# Tuning a minibinder for a PqqD family chaperone

The target is a PqqD family peptide modification chaperone from an unclassified Sphingomonas, possibly just one domain of the protein.

Target sequence: MVLGPDSCISRNGDILHSAIGDETVMMSVAAGEFYDLDPVAGRIWQLLEVPGTVAQLRDRLCAEFEVDPATCEADVLLFLGELQALDLVRVVAS

Starting binder, 66 residues: SSEEKLKKFFIKYLEAQGFGNPEEAFKEFMEQKKEAKEKGKKGVIEIEDEGKKIIIIFIYIPINFS

The predicted pose of the binder on its target:
Amino acid sequence: MVLGPDSCISRNGDILHSAIGDETVMMSVAAGEFYDLDPVAGRIWQLLEVPGTVAQLRDRLCAEFEVDPATCEADVLLFLGELQALDLVRVVAS
Amino acid sequence: SSEEKLKKFFIKYLEAQGFGNPEEAFKEFMEQKKEAKEKGKKGVIEIEDEGKKIIIIFIYIPINFS
């Protein structure tokens, strides 16, 4: 439940998703809900095509965006916590 | 393409839920998405049709990375 920098994150493979414009739309058939990710959140989702740790995601985002690592890590942790609560991602063994 | 697949699934899902005009509901979904982006709105938006609801959950990164 509590995520940290070493948590390895994997997509829930049952979630449908597509890029529409500069955002990502996702759907959970099980929950009957639609989700809309802004461009940065959508990039994180794209990077999770392959499971990765929070630290790895932070490092990739810092290379692509102008953001300090501590702020980036905090935002990634909050975002992934939200996705985990919605069952859009899962923590896997690393 | 995954965009065409998602639109078809969205329409099919709404039809199964009894929406009377699922293509119009999809257009409204896209309009709400655009409006929320322009206003910086986040959270939950509900679209209703004949007592049925579509729930849109916006997930934003609170700090602009770019």

The site spans the target's strands from Leu16 to Leu37 and neighbouring helices bearing Val40, Phe79 and Leu86. The binder lays its second strand along target Phe34 to Asp38, with its helices and tail on either side. All structures and changes in binding here are predictions, not measurements.

Each trial mutates the best design so far and is compared with it.

## Trial 1: I55T and S66Q

Problem: What do I55T, in the binder's second strand, and S66Q, at its tail, do together?

Solution: Predicted affinity rises, and both are kept. Thr55 preserves the backbone hydrogen bond to target Phe34, while Gln66 brushes target Glu66 as well as Phe65. Such small shifts leave the gain unexplained.

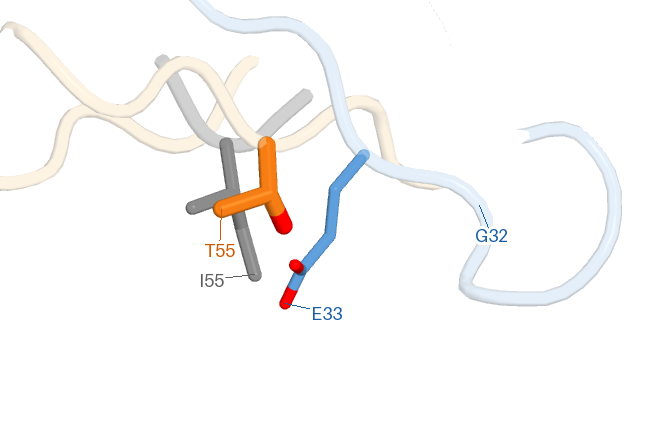
I55T near target Gly32 and Glu33, with the old side chain gray, the new one orange and target residues blue. These views use one predicted model apiece and draw its polar contacts as dashes; some don't hold up in repeat predictions, and the text doesn't count them.

## Trial 2: I61A

Problem: How does the binder's tail take the smaller side chain of I61A?

Solution: Predicted affinity holds about level, so Ile61 stays. Alanine gives up target Asp75 and Phe79 but retains the backbone hydrogen bond to Asp38. Binder Pro62 now meets target Phe79, perhaps compensating.

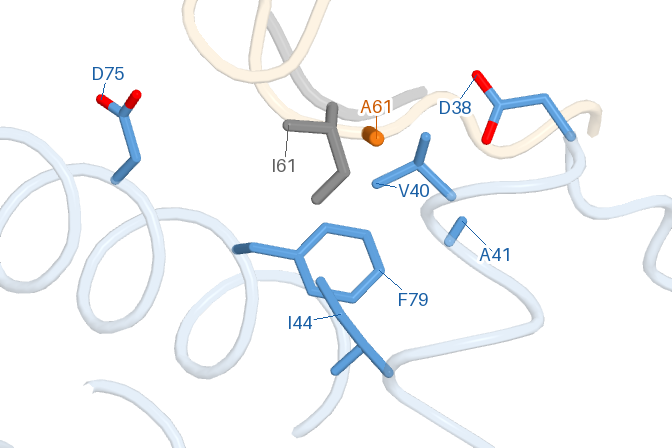
I61A among target Asp38, Val40, Ala41 and Phe79.

## Trial 3: L6P and Y60F

Problem: What follows from L6P in the first helix and Y60F just past the second strand?

Solution: The binder is less likely to bind, by the model. Pro6 touches target Ile20 but loses Val25, and proline tends to disrupt helices. Phe60 still rests on target Asp38. Either mutation could be responsible.

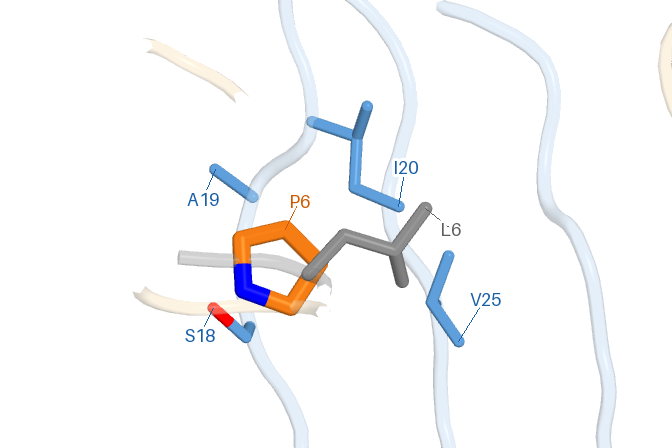
L6P beside target Ile20 and Val25.

## Trial 4: S2K and K33R

Problem: How do S2K and K33R, one in each binder helix, fare?

Solution: Predicted affinity hardly moves, and neither is kept. Lys2 lies against target Ile20 as serine did. Arg33, positive like lysine, maintains the salt bridges to target Glu23 and Asp36.

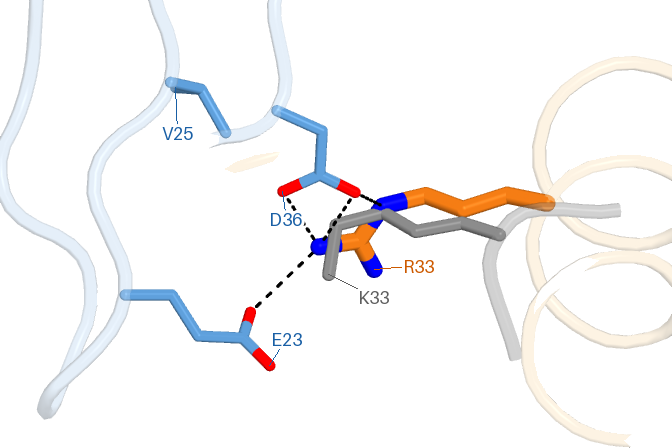
K33R with target Glu23, Val25 and Asp36.

## Trial 5: I59L

Problem: Does moving a side-chain branch matter, as I59L does in the second strand?

Solution: Predicted affinity rises, and Leu59 is carried forward. Still against target Tyr35 and Leu37, it trades Phe79 and Glu82 for Leu86. Binder Lys42 also gains a salt bridge to target Glu82. Leucine's shape probably suits this hydrophobic pocket better.

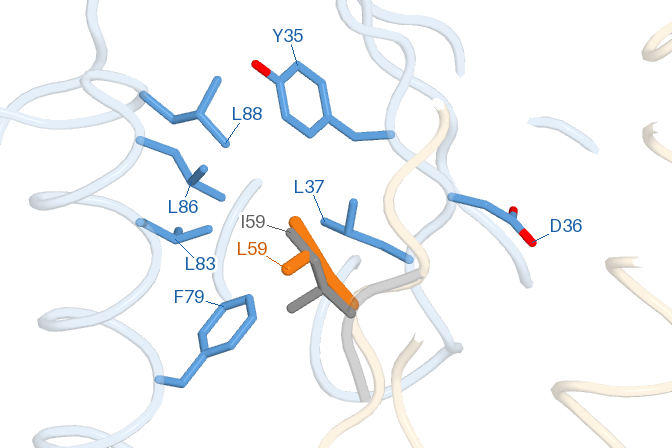
I59L among target Tyr35, Leu37, Phe79 and Leu86.

## Trial 6: Y60W and N64T

Problem: What happens with Y60W and N64T, both in the tail?

Solution: By the model, binding becomes less likely. Tyr60 now hydrogen-bonds to target Asp36 and lies against Leu37 and Asp38, whereas tryptophan retains only Asp38. Asn64 merely grazed the target, so position 60 is the likelier cause.

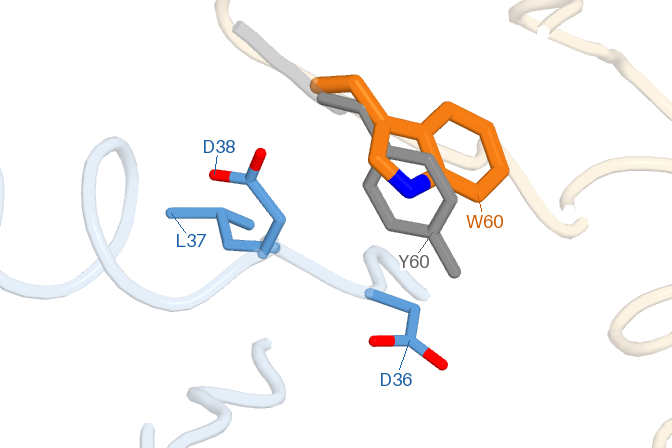
Y60W beside target Asp36, Leu37 and Asp38.

## Trial 7: F9M and L59I

Problem: How does F9M, in the first helix, combine with the reversal L59I?

Solution: Predicted affinity falls sharply. Phe9 covers target His17, Ser18, Val25, Met27 and Phe34, but methionine reaches only Leu16 and Met27. Ile59 forfeits target Leu86, and binder Lys42 loses its salt bridge. Both mutations plausibly contribute.

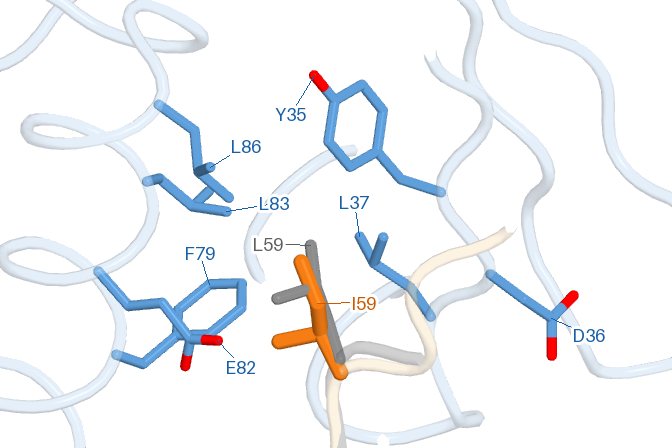
L59I among target Tyr35, Leu37, Phe79 and Leu86.

## Trial 8: F9W and Y60W

Problem: What comes of placing tryptophans with F9W and Y60W?

Solution: This variant is less likely to bind, by the model. Trp9 keeps phenylalanine's partners and adds target Leu16 and Ile20, while Trp60 again lacks the hydrogen bond to target Asp36. Broader contact does not guarantee a better design.

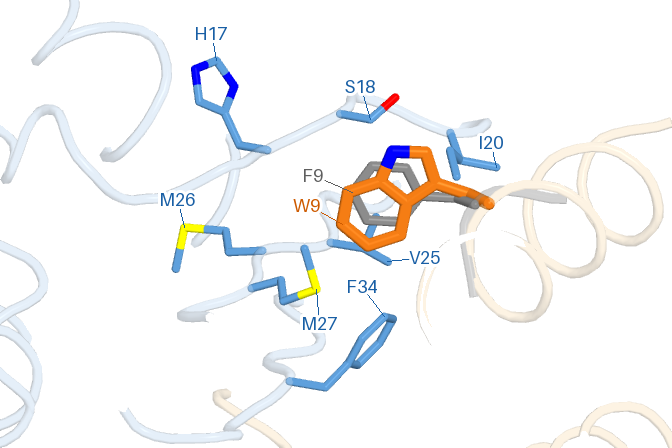
F9W against target His17, Val25, Met27 and Phe34.

## Trial 9: K5R and I61L

Problem: Do K5R in the first helix and I61L in the tail change anything?

Solution: Predicted affinity is essentially unchanged, and neither is adopted. Arg5, like lysine, only skims the target around Ile20. Leu61 adds target Ile44 to the existing contacts. Together with the alanine trial, this suggests that position 61 tolerates varied nonpolar side chains.

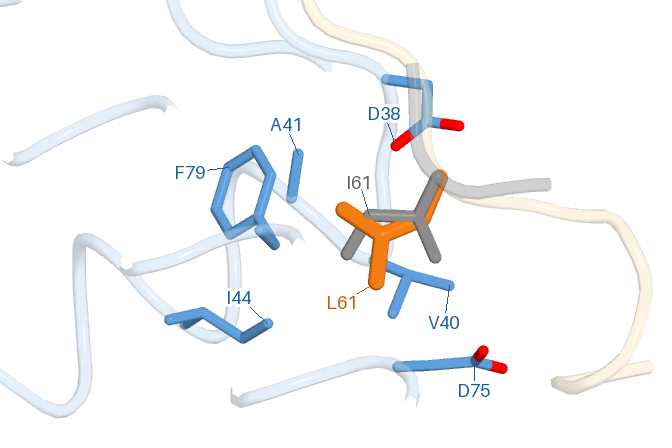
I61L among target Val40, Ala41, Ile44 and Phe79.

## Trial 10: Y60F

Problem: What does Y60F do by itself?

Solution: Predicted affinity falls. Removing the hydroxyl costs the hydrogen bond to target Asp36, and contact with Leu37 goes too. Tryptophan loses the same contacts, so tyrosine's ability to donate a hydrogen bond to this carboxylate probably matters.

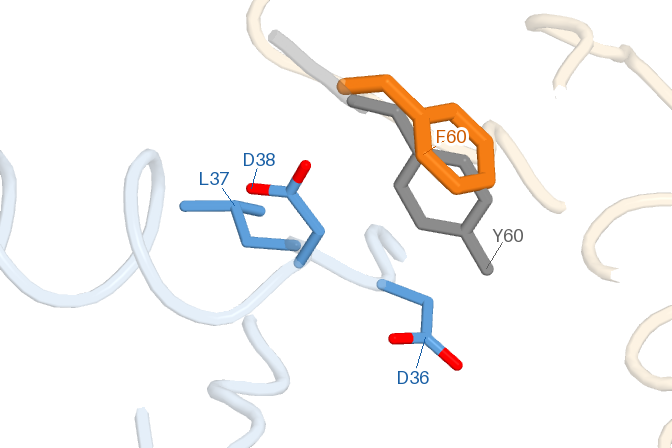
Y60F beside target Asp36, Leu37 and Asp38.

## Trial 11: L6V and F10D

Problem: How does the first helix respond to L6V and F10D?

Solution: The binder is far less likely to bind, by the model, and cannot be placed reliably. Leu6 had covered target Ile20 and Val25, and Phe10 met target Phe34. A shorter side chain and a charge presumably suit this greasy surface poorly.

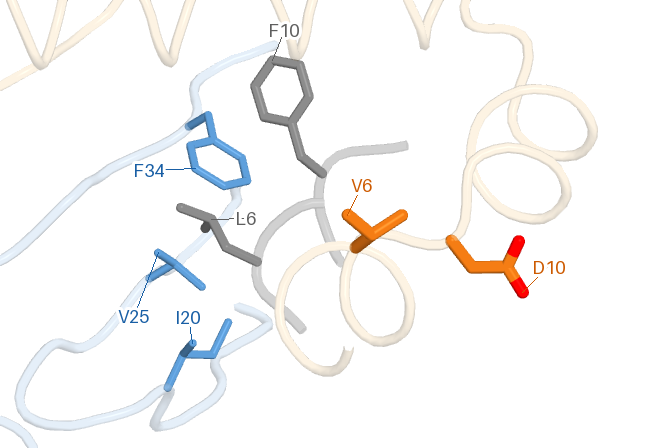
L6V and F10D, overlaid on the earlier design's pose, near target Ile20, Val25 and Phe34.

## Trial 12: K33L and I63R

Problem: What if K33L removes a charge from the second helix while I63R adds one to the tail?

Solution: Predicted affinity drops steeply. Leu33 touches target Asp36 but cannot form lysine's salt bridges to it and Glu23. Arg63 loses isoleucine's contact with target Asp75 and finds no lasting partner. Either loss could matter.

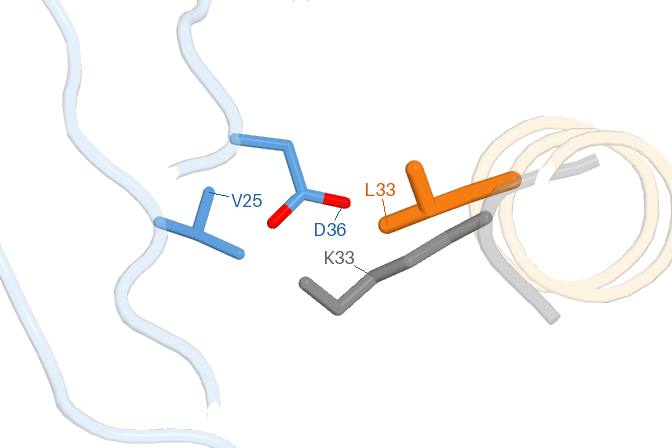
K33L near target Val25 and Asp36, with the old binder overlaid on the new pose.

## Trial 13: K5D and F9M

Problem: How do K5D and F9M, a helical turn apart, fare together?

Solution: Binding is less likely, by the model. Asp5 is peripheral, just brushing target Ser18. Met9 again reaches only target Leu16 and Met27, which suggests that the lost aromatic coverage is costly.

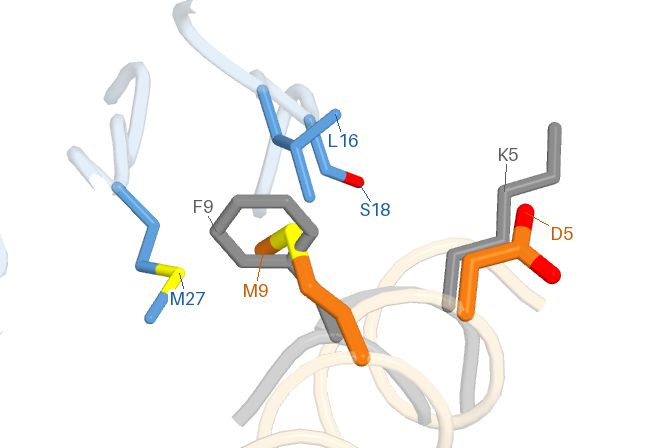
F9M and K5D near target Leu16, Ser18 and Met27, with the old binder overlaid on the new pose.

## Trial 14: K53H and N64D

Problem: What is the effect of K53H in the second strand with N64D in the tail?

Solution: Predicted affinity stays about the same, and neither is retained. Position 53 has no lasting target contact either way, and Asp64 gives up only a glancing touch on target Glu66 and Val67.

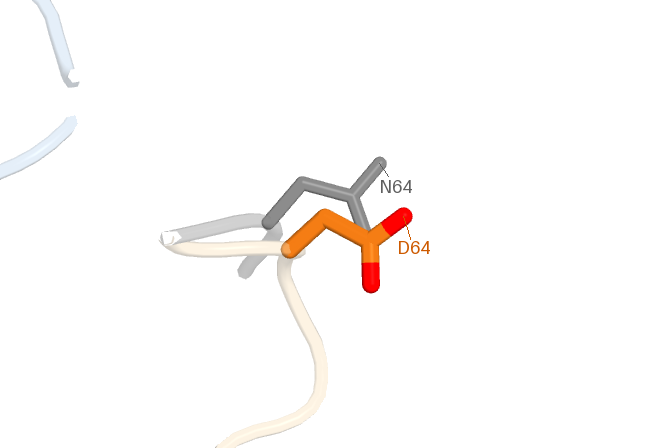
N64D, with no target residue near enough to show.

## Trial 15: F10Y and K37Y

Problem: What do the helices make of F10Y and K37Y?

Solution: Predicted affinity falls a long way, and no dependable pose emerges. Tyr10 adds a hydroxyl where phenylalanine met target Phe34, and Tyr37 removes the charge that paired with target Glu23. Their separate effects remain unknown.

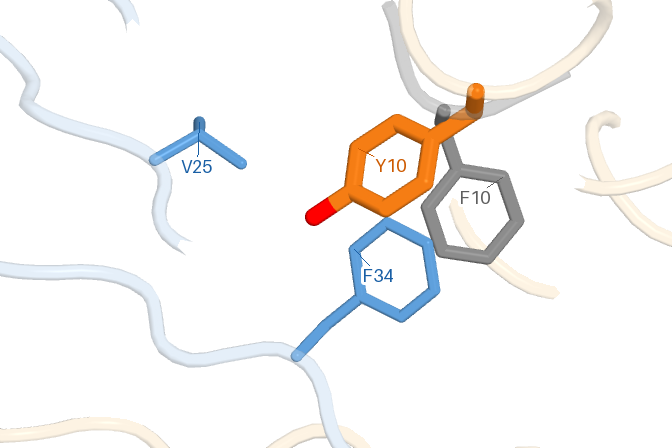
F10Y near target Val25 and Phe34.

## Trial 16: I57Y and P62G

Problem: What results from I57Y in the second strand and P62G in the tail?

Solution: The binder is much more likely to bind, by the model, and both are kept. Tyr57 preserves the strand pairing and contacts with target Tyr35 and Leu86, and adds Glu33. Pro62 had no stable contact, whereas Gly62 forms a backbone hydrogen bond to target Asp38. Wider packing and a freer backbone may each help.

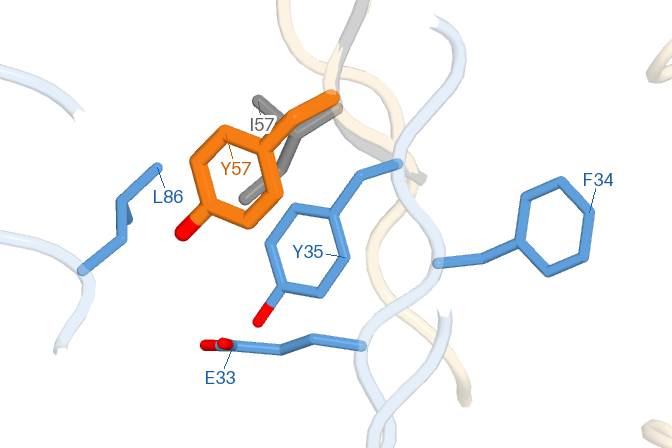
I57Y with target Glu33, Tyr35 and Leu86.

## Trial 17: F9W and K33R

Problem: How do F9W and K33R behave in this design's helices?

Solution: Predicted affinity falls heavily. Arg33 retains its salt bridges, but Trp9 now touches only target Leu16 and Met27, losing Ser18, Val25 and Phe34. Tryptophan is the likelier cause, though it seated more fully in trial 8.

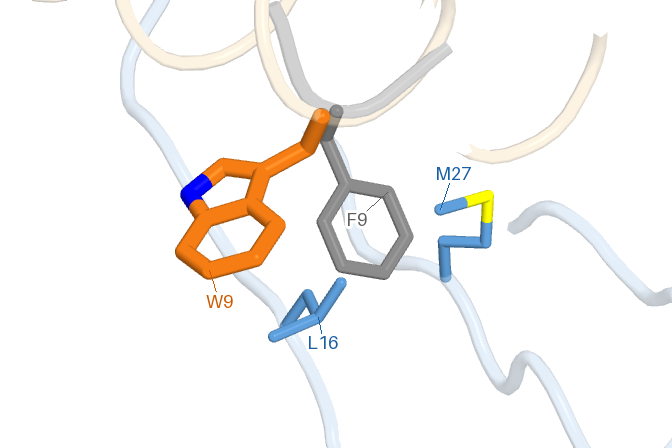
F9W near target Leu16 and Met27, with the old binder overlaid on the new pose.

## Trial 18: Y13F and K33R

Problem: What about K33R paired with Y13F in the first helix?

Solution: Predicted affinity rises, and both are carried forward. Phe13 gives up hydrogen bonds to the backbone of target Ser28 and Glu33, and lies against Met27, Gly32, Glu33 and Phe34. Binder Phe9 gains target Leu16 and Met26. Arg33's contacts match lysine's, so a better-seated first helix may explain the gain, though neither mutation is tested alone.

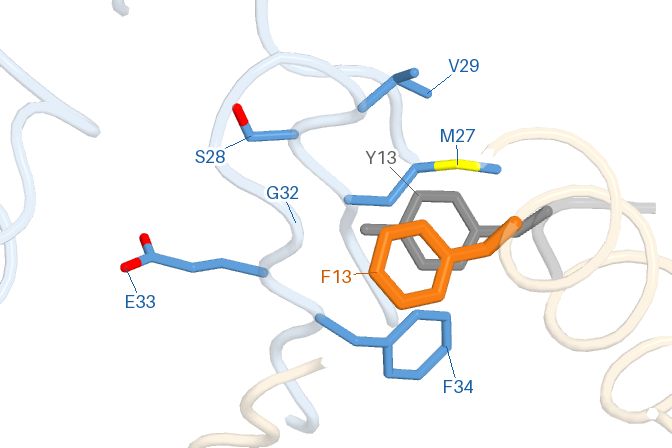
Y13F among target Met27, Gly32, Glu33 and Phe34.

## Trial 19: K42L

Problem: What does K42L do in the loop after the second helix?

Solution: By the model, the binder is less likely to bind. Leucine cannot make lysine's salt bridge to target Glu82 and finds no replacement contact, so that charge pair appears useful.

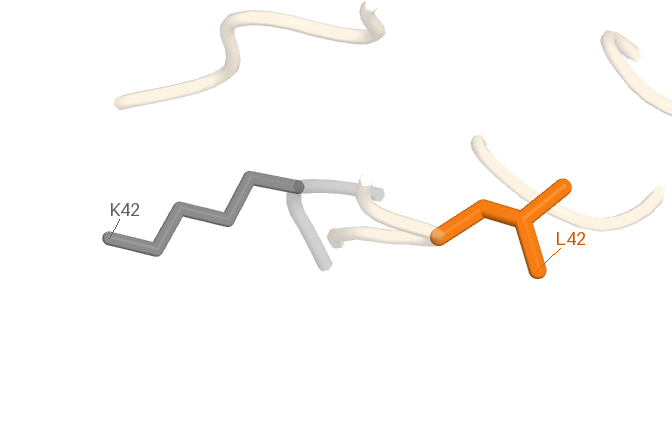
K42L, with the old binder overlaid on the new pose and no target residue near enough to show.

## What this target wants

The best design overall comes from trial 18 and carries Y13F, K33R, I55T, I57Y, I59L, P62G and S66Q. Its predicted affinity is far above the starting binder's, and its interface is modelled with confidence.

Final sequence: SSEEKLKKFFIKFLEAQGFGNPEEAFKEFMEQRKEAKEKGKKGVIEIEDEGKKITIYFLYIGINFQ

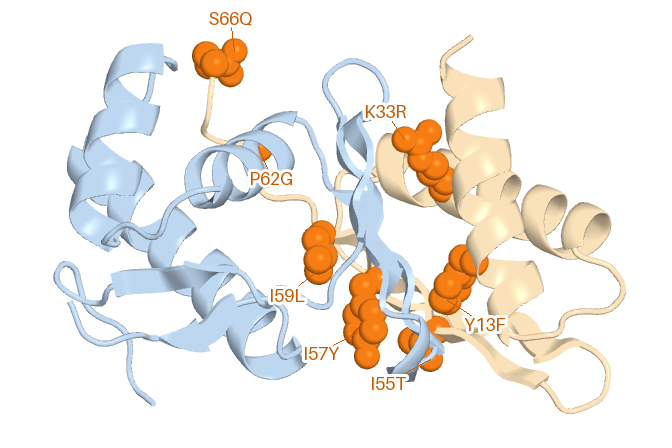
The final complex, with the target pale blue, the binder pale orange and the mutated side chains as orange spheres.

The predictions favor a binder strand paired with target Gly32 to Asp38. It carries Leu59 against target Leu37 and Leu86, and Tyr60 hydrogen-bonded to target Asp36. Tyr57 and Gly62 are favored as a pair, while binder position 61 is forgiving.

On the first helix, they favor Leu6 and phenylalanines at 9, 10 and 13, covering target Ile20, Val25, Met27 and Phe34. Positive side chains at binder positions 33, 37 and 42 complement target Glu23, Asp36 and Glu82.

The predictions argue against replacing Tyr60 or removing Lys42's charge. On evidence from paired mutations only, they also discourage methionine or tryptophan at 9, proline or valine at 6, polar groups at 10, and uncharged residues at 33 or 37.